Minibinder design against a glucose-fructose oxidoreductase

The starting design is a 67-residue minibinder that lays a long opening loop and three helices against glucose-fructose oxidoreductase from the Bacteroidota/Chlorobiota group.

Starting design: SRERRPKYVGGFPVERFTDEELEAIAEDIADDLEAFREAAREHGFSDEDIDALIEYLKENGFGDILN

Target: MQRRKFIAQTSFAAASLLAPASLGCFPHPEKKLGVALVGLGNYATRQLAPALQQTEHCQLVGIVTGTPSKAETWKKQYNIPEQNVYNYDNFDQIRNNPDIDIVYVVLPNSMHAEFSIRAAKAGKHVICEKPMALNVKECEQMIAACQTAKVQLGVGYRLYYDPYHLEIRRLGTQKVHGSVKTVESSLGFSMADPKVWRLNKALGGGGAIMDLGVYCIQGARRTVGELPNAVTAQGFVHDEKVFKDIYEMVMFQMEFPGGAVSNSTTTYSSYVDRLHVTSGYQWYGLQPSYNATGAQGETFEGKLNYQTPEFQQIKQMDAFAQDVLNQRAPEASGMEGMIDLKIIEAIVKAAQTGKRVQLDWKGWKL

Predicted starting complex, target first:
Amino acid sequence: MQRRKFIAQTSFAAASLLAPASLGCFPHPEKKLGVALVGLGNYATRQLAPALQQTEHCQLVGIVTGTPSKAETWKKQYNIPEQNVYNYDNFDQIRNNPDIDIVYVVLPNSMHAEFSIRAAKAGKHVICEKPMALNVKECEQMIAACQTAKVQLGVGYRLYYDPYHLEIRRLGTQKVHGSVKTVESSLGFSMADPKVWRLNKALGGGGAIMDLGVYCIQGARRTVGELPNAVTAQGFVHDEKVFKDIYEMVMFQMEFPGGAVSNSTTTYSSYVDRLHVTSGYQWYGLQPSYNATGAQGETFEGKLNYQTPEFQQIKQMDAFAQDVLNQRAPEASGMEGMIDLKIIEAIVKAAQTGKRVQLDWKGWKL
Amino acid sequence: SRERRPKYVGGFPVERFTDEELEAIAEDIADDLEAFREAAREHGFSDEDIDALIEYLKENGFGDILN
Repeated sequence: MQRRKFIAQTSFAAASLLAPASLGCFPHPEKKLGVALVGLGNYATRQLAPALQQTEHCQLVGIVTGTPSKAETWKKQYNIPEQNVYNYDNFDQIRNNPDIDIVYVVLPNSMHAEFSIRAAKAGKHVICEKPMALNVKECEQMIAACQTAKVQLGVGYRLYYDPYHLEIRRLGTQKVHGSVKTVESSLGFSMADPKVWRLNKALGGGGAIMDLGVYCIQGARRTVGELPNAVTAQGFVHDEKVFKDIYEMVMFQMEFPGGAVSNSTTTYSSYVDRLHVTSGYQWYGLQPSYNATGAQGETFEGKLNYQTPEFQQIKQMDAFAQDVLNQRAPEASGMEGMIDLKIIEAIVKAAQTGKRVQLDWKGWKL
Repeated sequence: SRERRPKYVGGFPVERFTDEELEAIAEDIADDLEAFREAAREHGFSDEDIDALIEYLKENGFGDILN
């Protein structure tokens, strides 16, 4: 059986990339959307580029870097043509490049909003790494830019597509073992070199809560199936020479309208990686939960055992590509990213003031 | 003080940096350049990018303690 590839704009239509209506009744050529990676740091090098060699619905076709020499290494390794290499100054020219369908922003946090908005204005679909932006205001700007350009906006929430996390979410939201009572959701590691912190902070690093908090928040809120209506928090700094004006550790609680409560630690000073859920007399969870190399899970009835790909980002990027091809909103949307930033802002305020902070979702289209 | 600051130097978003952040970066470079290079490489900055940043810091009065 022959497979044909339907790609992008044809001479008959100014329609976006290939209209899917032609994919009806017979096997079709595989269609892979072209991905450009923006920012060639450790995550792009060790996770995203290798994952893109195993994706079914998208592929690495372009790169954006500040450094000509780094582009040379990547061009050779991934067979990237010269016309698909950009720098931060000429980045907007991607609008004229039909090879690029998706821009994946993998830059320092402070640069997420700018490059996401520039990609949207260039007519490209956007994946932005977590945390989505520095604050809710920037998230709003990114969402508005993508809406105006009529392109999709996803956040690099790889665990939204992980079968272990999907099972925990199912058990919680469907109340398989009754309503969720408590969630313990924590992530931390010992920072190897504290001297790097000041560069990280200048690039928009927000400490353990900004870096790790989205995992802990998602583990709780997606399992409960509700948004929190209040938070309490305490922040700690043990090494004030390293952690100036930022928390080394934040411990926090979230309260949910249905009565569930979560407790979390985010820390740069020790190892923790767990998600633990209670429902009446029953329990289930993941430990490790958030590790890039895979989760391990158990319910009170026994071990969970799922097949997982080598890179969690494979399912993430393929799901986004399929959402683009099918003209549907991604599960890990810009709204999901903005929700998490609103919660993080409330947690930081609670830690700074020592007071319980209420969250108001009025006017949010959830 | 940001009036004449370029948007990027070696890909570093120096327009967004405060003077305190630029001074702290200069101190870290002077203290242990290789540790700084390793940290910057994690974010996708090359040694060439860092050399451009160092030259900018020297030319603009950040890093009186740099060589």

In the binder's loop, Y8 rests on target Y88, M111 and F115, while P13 and F17 meet target L203. Helix 1 offers acidic side chains to target K195 and R198, helix 2 runs along V196 and L199, and helix 3 reaches T67. All structures and binding outcomes here are computed predictions, not measurements. Changes always name binder residues, and the partners they touch are the target's.

Candidate 1 makes A35S and H43Q in helix 2, where A35 grazes target D193 and H43 lies against P108 and L203. The pair is predicted to be tolerated, without a gain, and is not kept. S35 finds no lasting partner and Q43 retains only L203. Binder F45 settles against P108 and L203, perhaps making up for the lost ring.

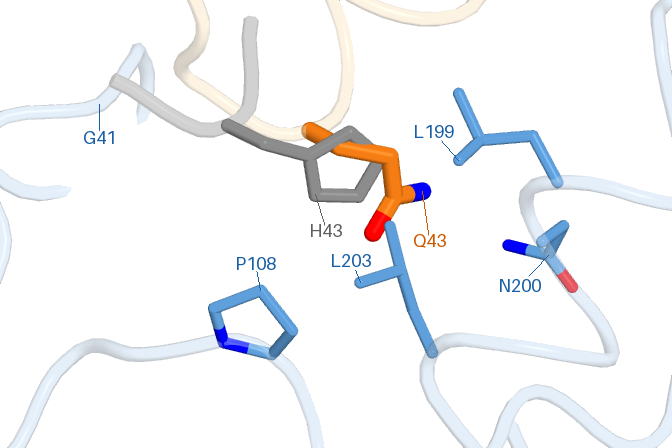
H43Q near target P108, L199, N200 and L203, with the old side chain gray, the new one orange and target residues blue. The close-ups each come from a single predicted structure, whose polar contacts are dashed; the discussion ignores those that don't recur across predictions.

Candidate 2 pairs A35S with R16K in the loop, where R16 hydrogen-bonds to the backbone of target S110 and forms a salt bridge with E138. Predicted affinity is about unchanged, so the starting design stays. K16 rests on S110 and S35 hydrogen-bonds to D193, suggesting an even trade of polar contacts.

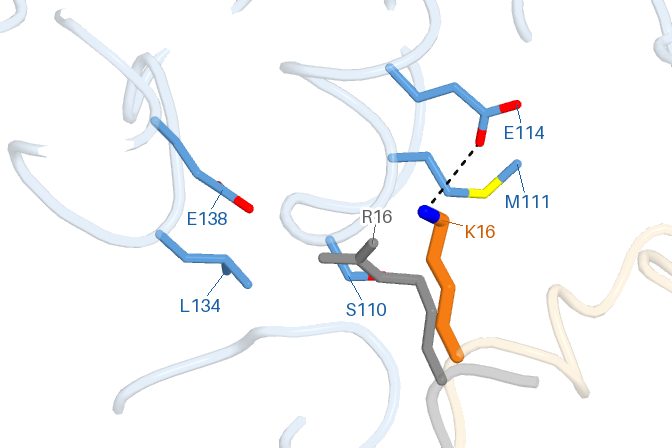
R16K beside target S110, M111, E114 and E138.

Candidate 3 puts A40F and E42L into helix 2. A40 only brushes target L199, whereas E42 lies against N42 and hydrogen-bonds to it. This design is predicted to bind far more weakly. It cannot be placed reliably on the target, so its contacts are unknown. Losing a polar partner for N42 or crowding L199 could be responsible.

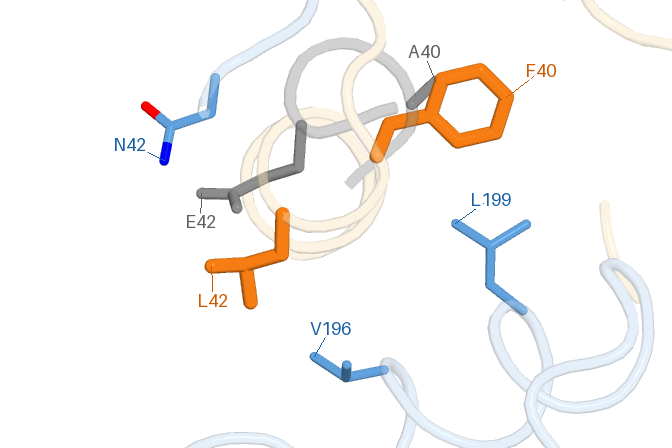
E42L and A40F with target N42, V196 and L199.

Candidate 4 combines G11Y, at a loop glycine that skims target Y88 and M111, with E42D, which shortens the side chain meeting N42. Predicted affinity decreases. The binding geometry is uncertain, but tyrosine may be too large for this spot, or aspartate too short to replace glutamate.

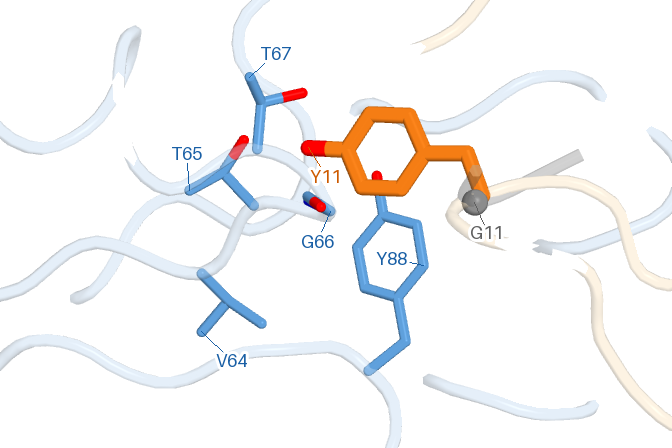
G11Y laid onto the earlier design's pose, near target G66, T67 and Y88.

Candidate 5 makes E21G in helix 1 and F36R in helix 2, replacing residues that rest on target A202 and L199, respectively. The changes are predicted to be severely damaging, and no dependable complex emerges. Glycine may loosen the helix, and arginine would bring a charge to a hydrophobic contact.

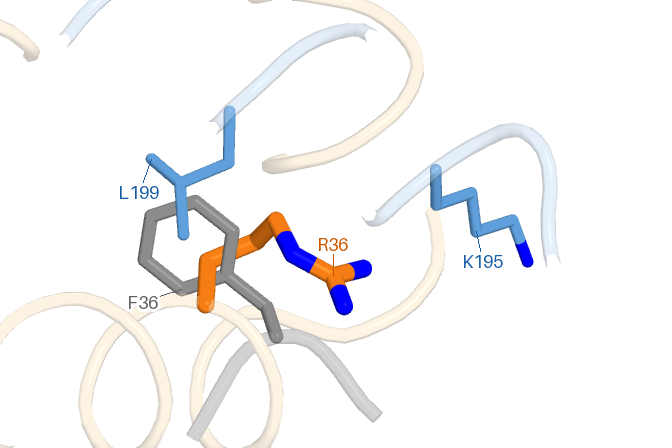
F36R beside target K195 and L199.

Candidate 6 changes the loop with R4E, Y8R and P13F. R4 has no steady partner, Y8 lies on target Y88, M111 and F115 and hydrogen-bonds to E114, and P13 touches M111 and L203. The result is a far poorer predicted binder with no trustworthy placement. Removing both the aromatic ring and the stiffening proline plausibly undoes the fit around M111.

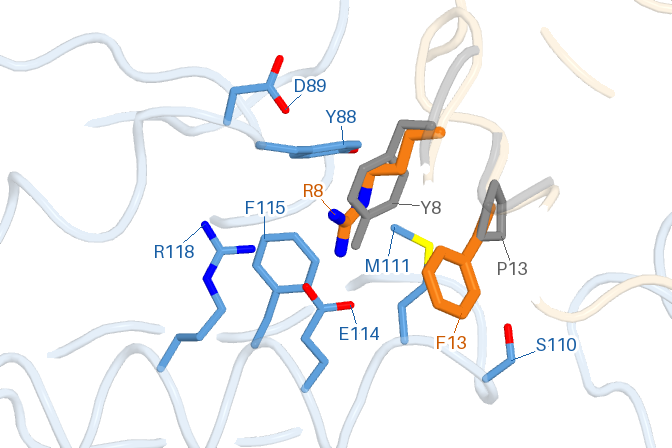
Y8R and P13F laid onto the earlier design's pose, near target Y88, M111, E114 and F115.

Candidate 7 makes G11A, R16K and A35S. G11 lightly touches target Y88 and M111, R16 engages S110 and E138, and A35 grazes D193. Predicted affinity increases, and this becomes the best design so far. K16 lies on S110 and M111 and forms a salt bridge with E114, which binder K7 gives up. S35 hydrogen-bonds to D193 and touches K195. Only G11A separates this from candidate 2, so alanine makes the difference in this background. Since A11 merely skims G66, T67 and Y88, it may work by restraining the loop without the bulk of tyrosine.

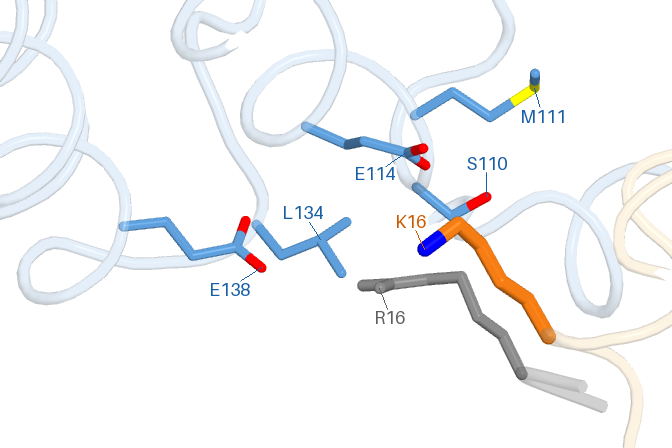
R16K among target S110, M111, E114 and E138.

Candidate 8 adds A24L, H43F and F45Y to that design. A24 in helix 1 grazes target R198, and F45, just beyond helix 2, touches L203. H43 now sits among V196, L199, N200 and L203, hydrogen-bonding to the V196 backbone. Predicted affinity decreases sharply. L24 reaches W197 and R198, F43 adds M191 and Y268 but loses the hydrogen bond, and Y45 shifts to P108 and A202. Binder P13 leaves M111 and L203, so the larger side chains may win their contacts by unseating the loop.

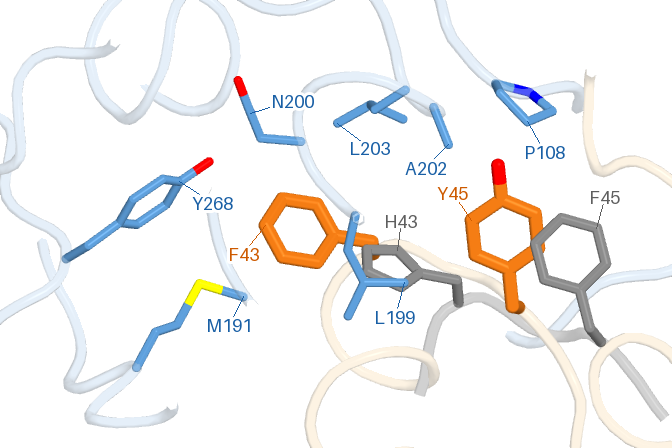
H43F and F45Y with target P108, M191, L199, A202, L203 and Y268.

Candidate 9 tries K7H, S35A and A40P. K7 and A40 make only glancing contact with target E114 and L199, respectively, while S35 engages D193 and K195. The design is predicted to bind much more weakly. H7 has no steady partner, A35 loses the D193 hydrogen bond, and P40 presses on V196, whose backbone no longer bonds to binder H43. Proline may distort helix 2, though its effect is not isolated.

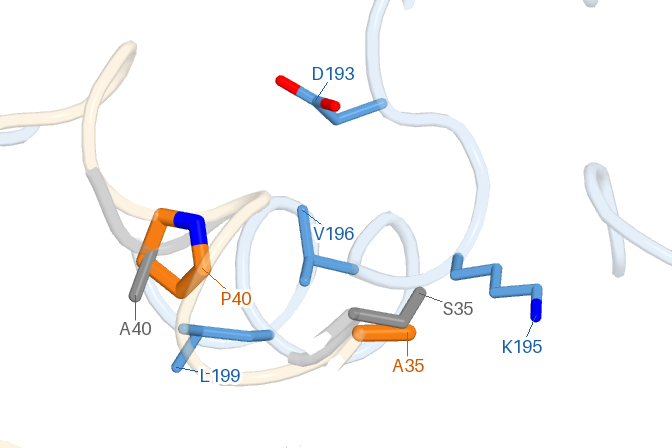
S35A and A40P near target D193, K195, V196 and L199.

Candidate 10 combines H43Q, at the histidine bonded to the backbone of target V196, with L66I, at a tail position lacking steady contact. The pair is predicted to be advantageous and is carried forward. Q43 lies against L199 and N200 and hydrogen-bonds to N200, binder F12 gains L199, and I66 stays free. The flexible amide may suit this partly polar site. However, H43Q brings no gain in candidate 1, so the altered loop or L66I may also matter.

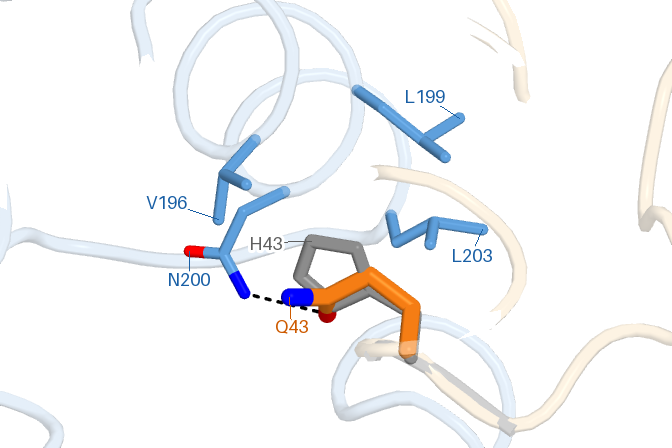
H43Q among target V196, L199, N200 and L203.

Candidate 11 makes K7R and Q43Y. In the best design so far, K7 again forms a salt bridge with target E114, and Q43 bonds to N200. This candidate is a poorer predicted binder. R7 keeps the bridge but comes near the positive R118, while Y43 keeps the packing without the hydrogen bond. Either could explain the decline.

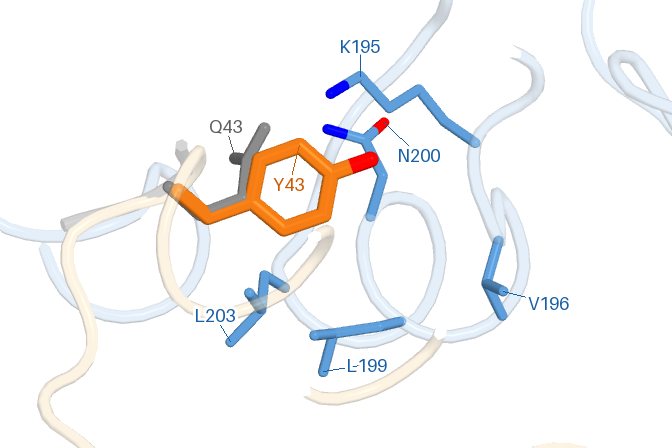
Q43Y beside target V196, L199, N200 and L203.

Candidate 12 introduces S35A, A39D and D49A. S35 touches target K195, A39 fits against K195 and V196, and D49 in helix 3 hydrogen-bonds to T67. Together they are predicted to be highly damaging. Both new alanines make only faint contact, and D39 retains just V196. Likely costs are the missing T67 bond and a carboxylate pressed against a hydrophobic valine.

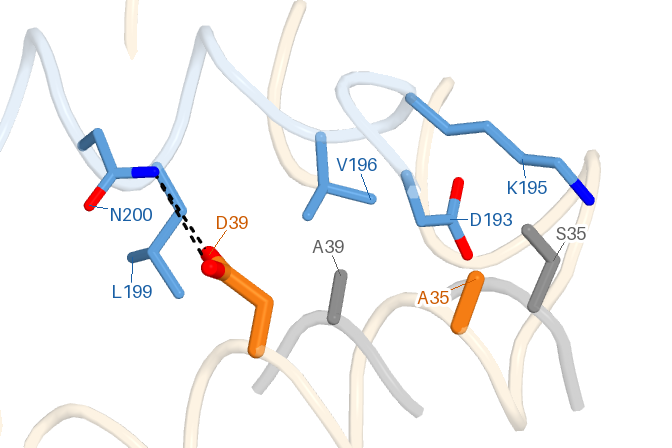
A39D and S35A near target D193, K195 and V196.

Candidate 13 makes K16E, D31E and Q43R. K16 and D31 form salt bridges with target E114 and K195, respectively, and Q43 bonds to N200. Predicted affinity decreases greatly, and the binder's position is unresolved. Glutamate at position 16 could repel E114, and arginine may fit poorly beside L199.

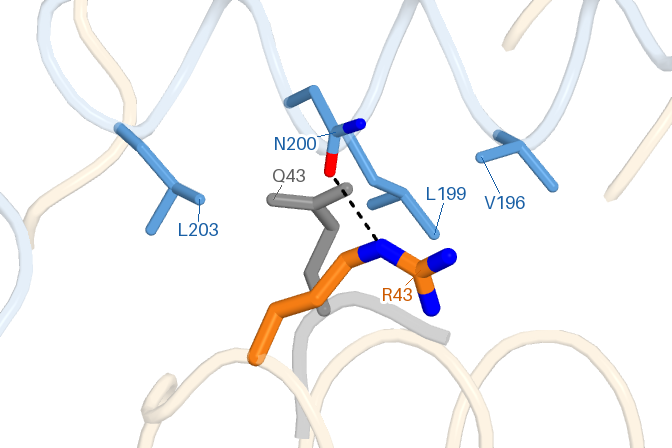
Q43R with target V196, L199, N200 and L203.

Candidate 14 pairs G10N, at a loop glycine brushing target G66 and Y88, with F62Y, at a tail residue with no steady partner. It is predicted to bind more tightly and becomes the best design so far. N10 adds only a light touch on P68, Y62 remains free, and binder F12 and E48 lose their packing on L199 and T67, respectively. These contacts do not explain the gain.

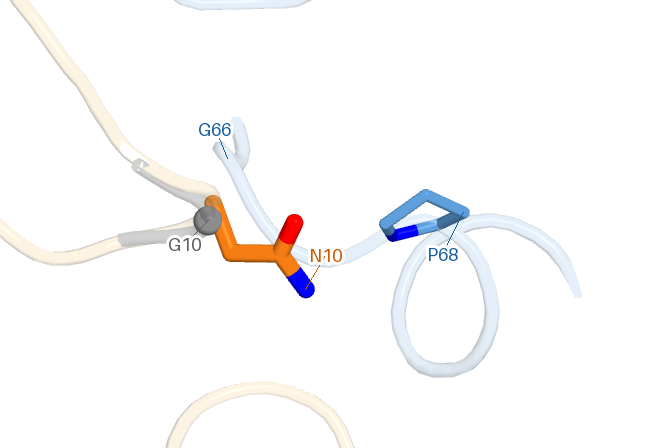
G10N near target G66 and P68.

Candidate 15 makes E21L and Q43H, where E21 rests on target A202 and Q43 meets L199 and N200. The changes are predicted to be damaging. L21 adds R198, and H43 adds V196 and L203 along with hydrogen bonds to the target backbone. Elsewhere, binder Y8 loses its bond to R118 and K16 loses M111 and E114, which may outweigh the local gains.

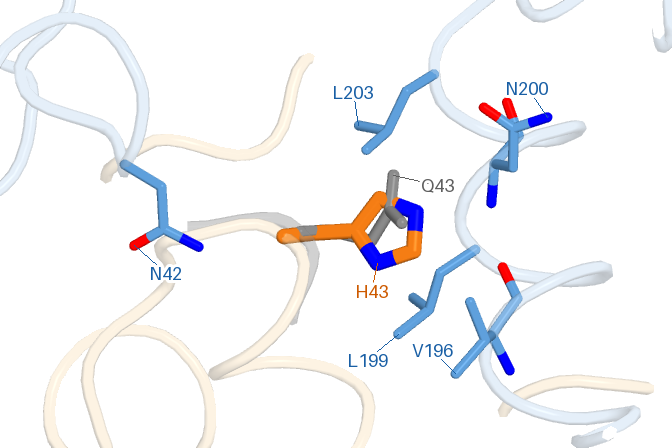
Q43H among target V196, L199, N200 and L203.

The best design overall is candidate 14, a far better predicted binder than the start, with a confidently modelled interface. It carries G10N, G11A, R16K, A35S, H43Q, F62Y and L66I.

Final design: SRERRPKYVNAFPVEKFTDEELEAIAEDIADDLESFREAAREQGFSDEDIDALIEYLKENGYGDIIN

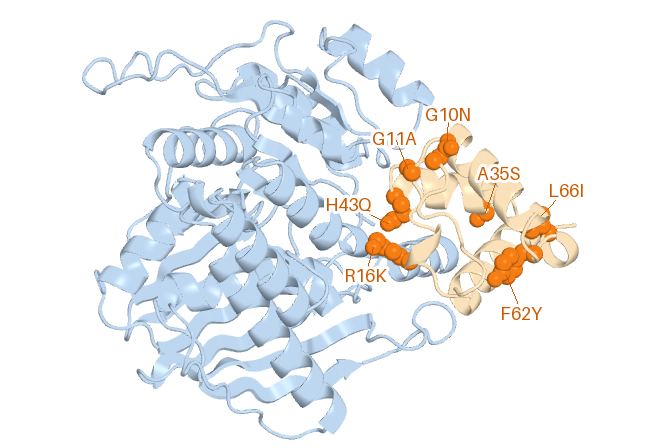
The whole final complex, with the target pale blue, the binder pale orange and side chains that differ from the start as orange spheres.

Against this target, the predictions favor a binder loop seated on M111 and its neighbors: an aromatic Y8 that also hydrogen-bonds to E114 and R118, nonpolar P13 and F17 against L203, a positive K16 facing E114, and alanine at position 11. Along the helices, they favor acidic D28 and D31 opposite R198 and K195, small S35 and A39 along K195 and V196, E42 beside N42, an amide at 43 for N200, and polar E48 and D49 for S69 and T67.

Most changes come in groups, so the warnings are tentative. The predictions disfavor designs with bulky residues at binder positions 11, 40 or 43, new charges at 8, 36 or 39, an acid at 16, or glycine or proline introduced into the helices. Extra local packing is a poor trade when the loop loses its contacts around target M111.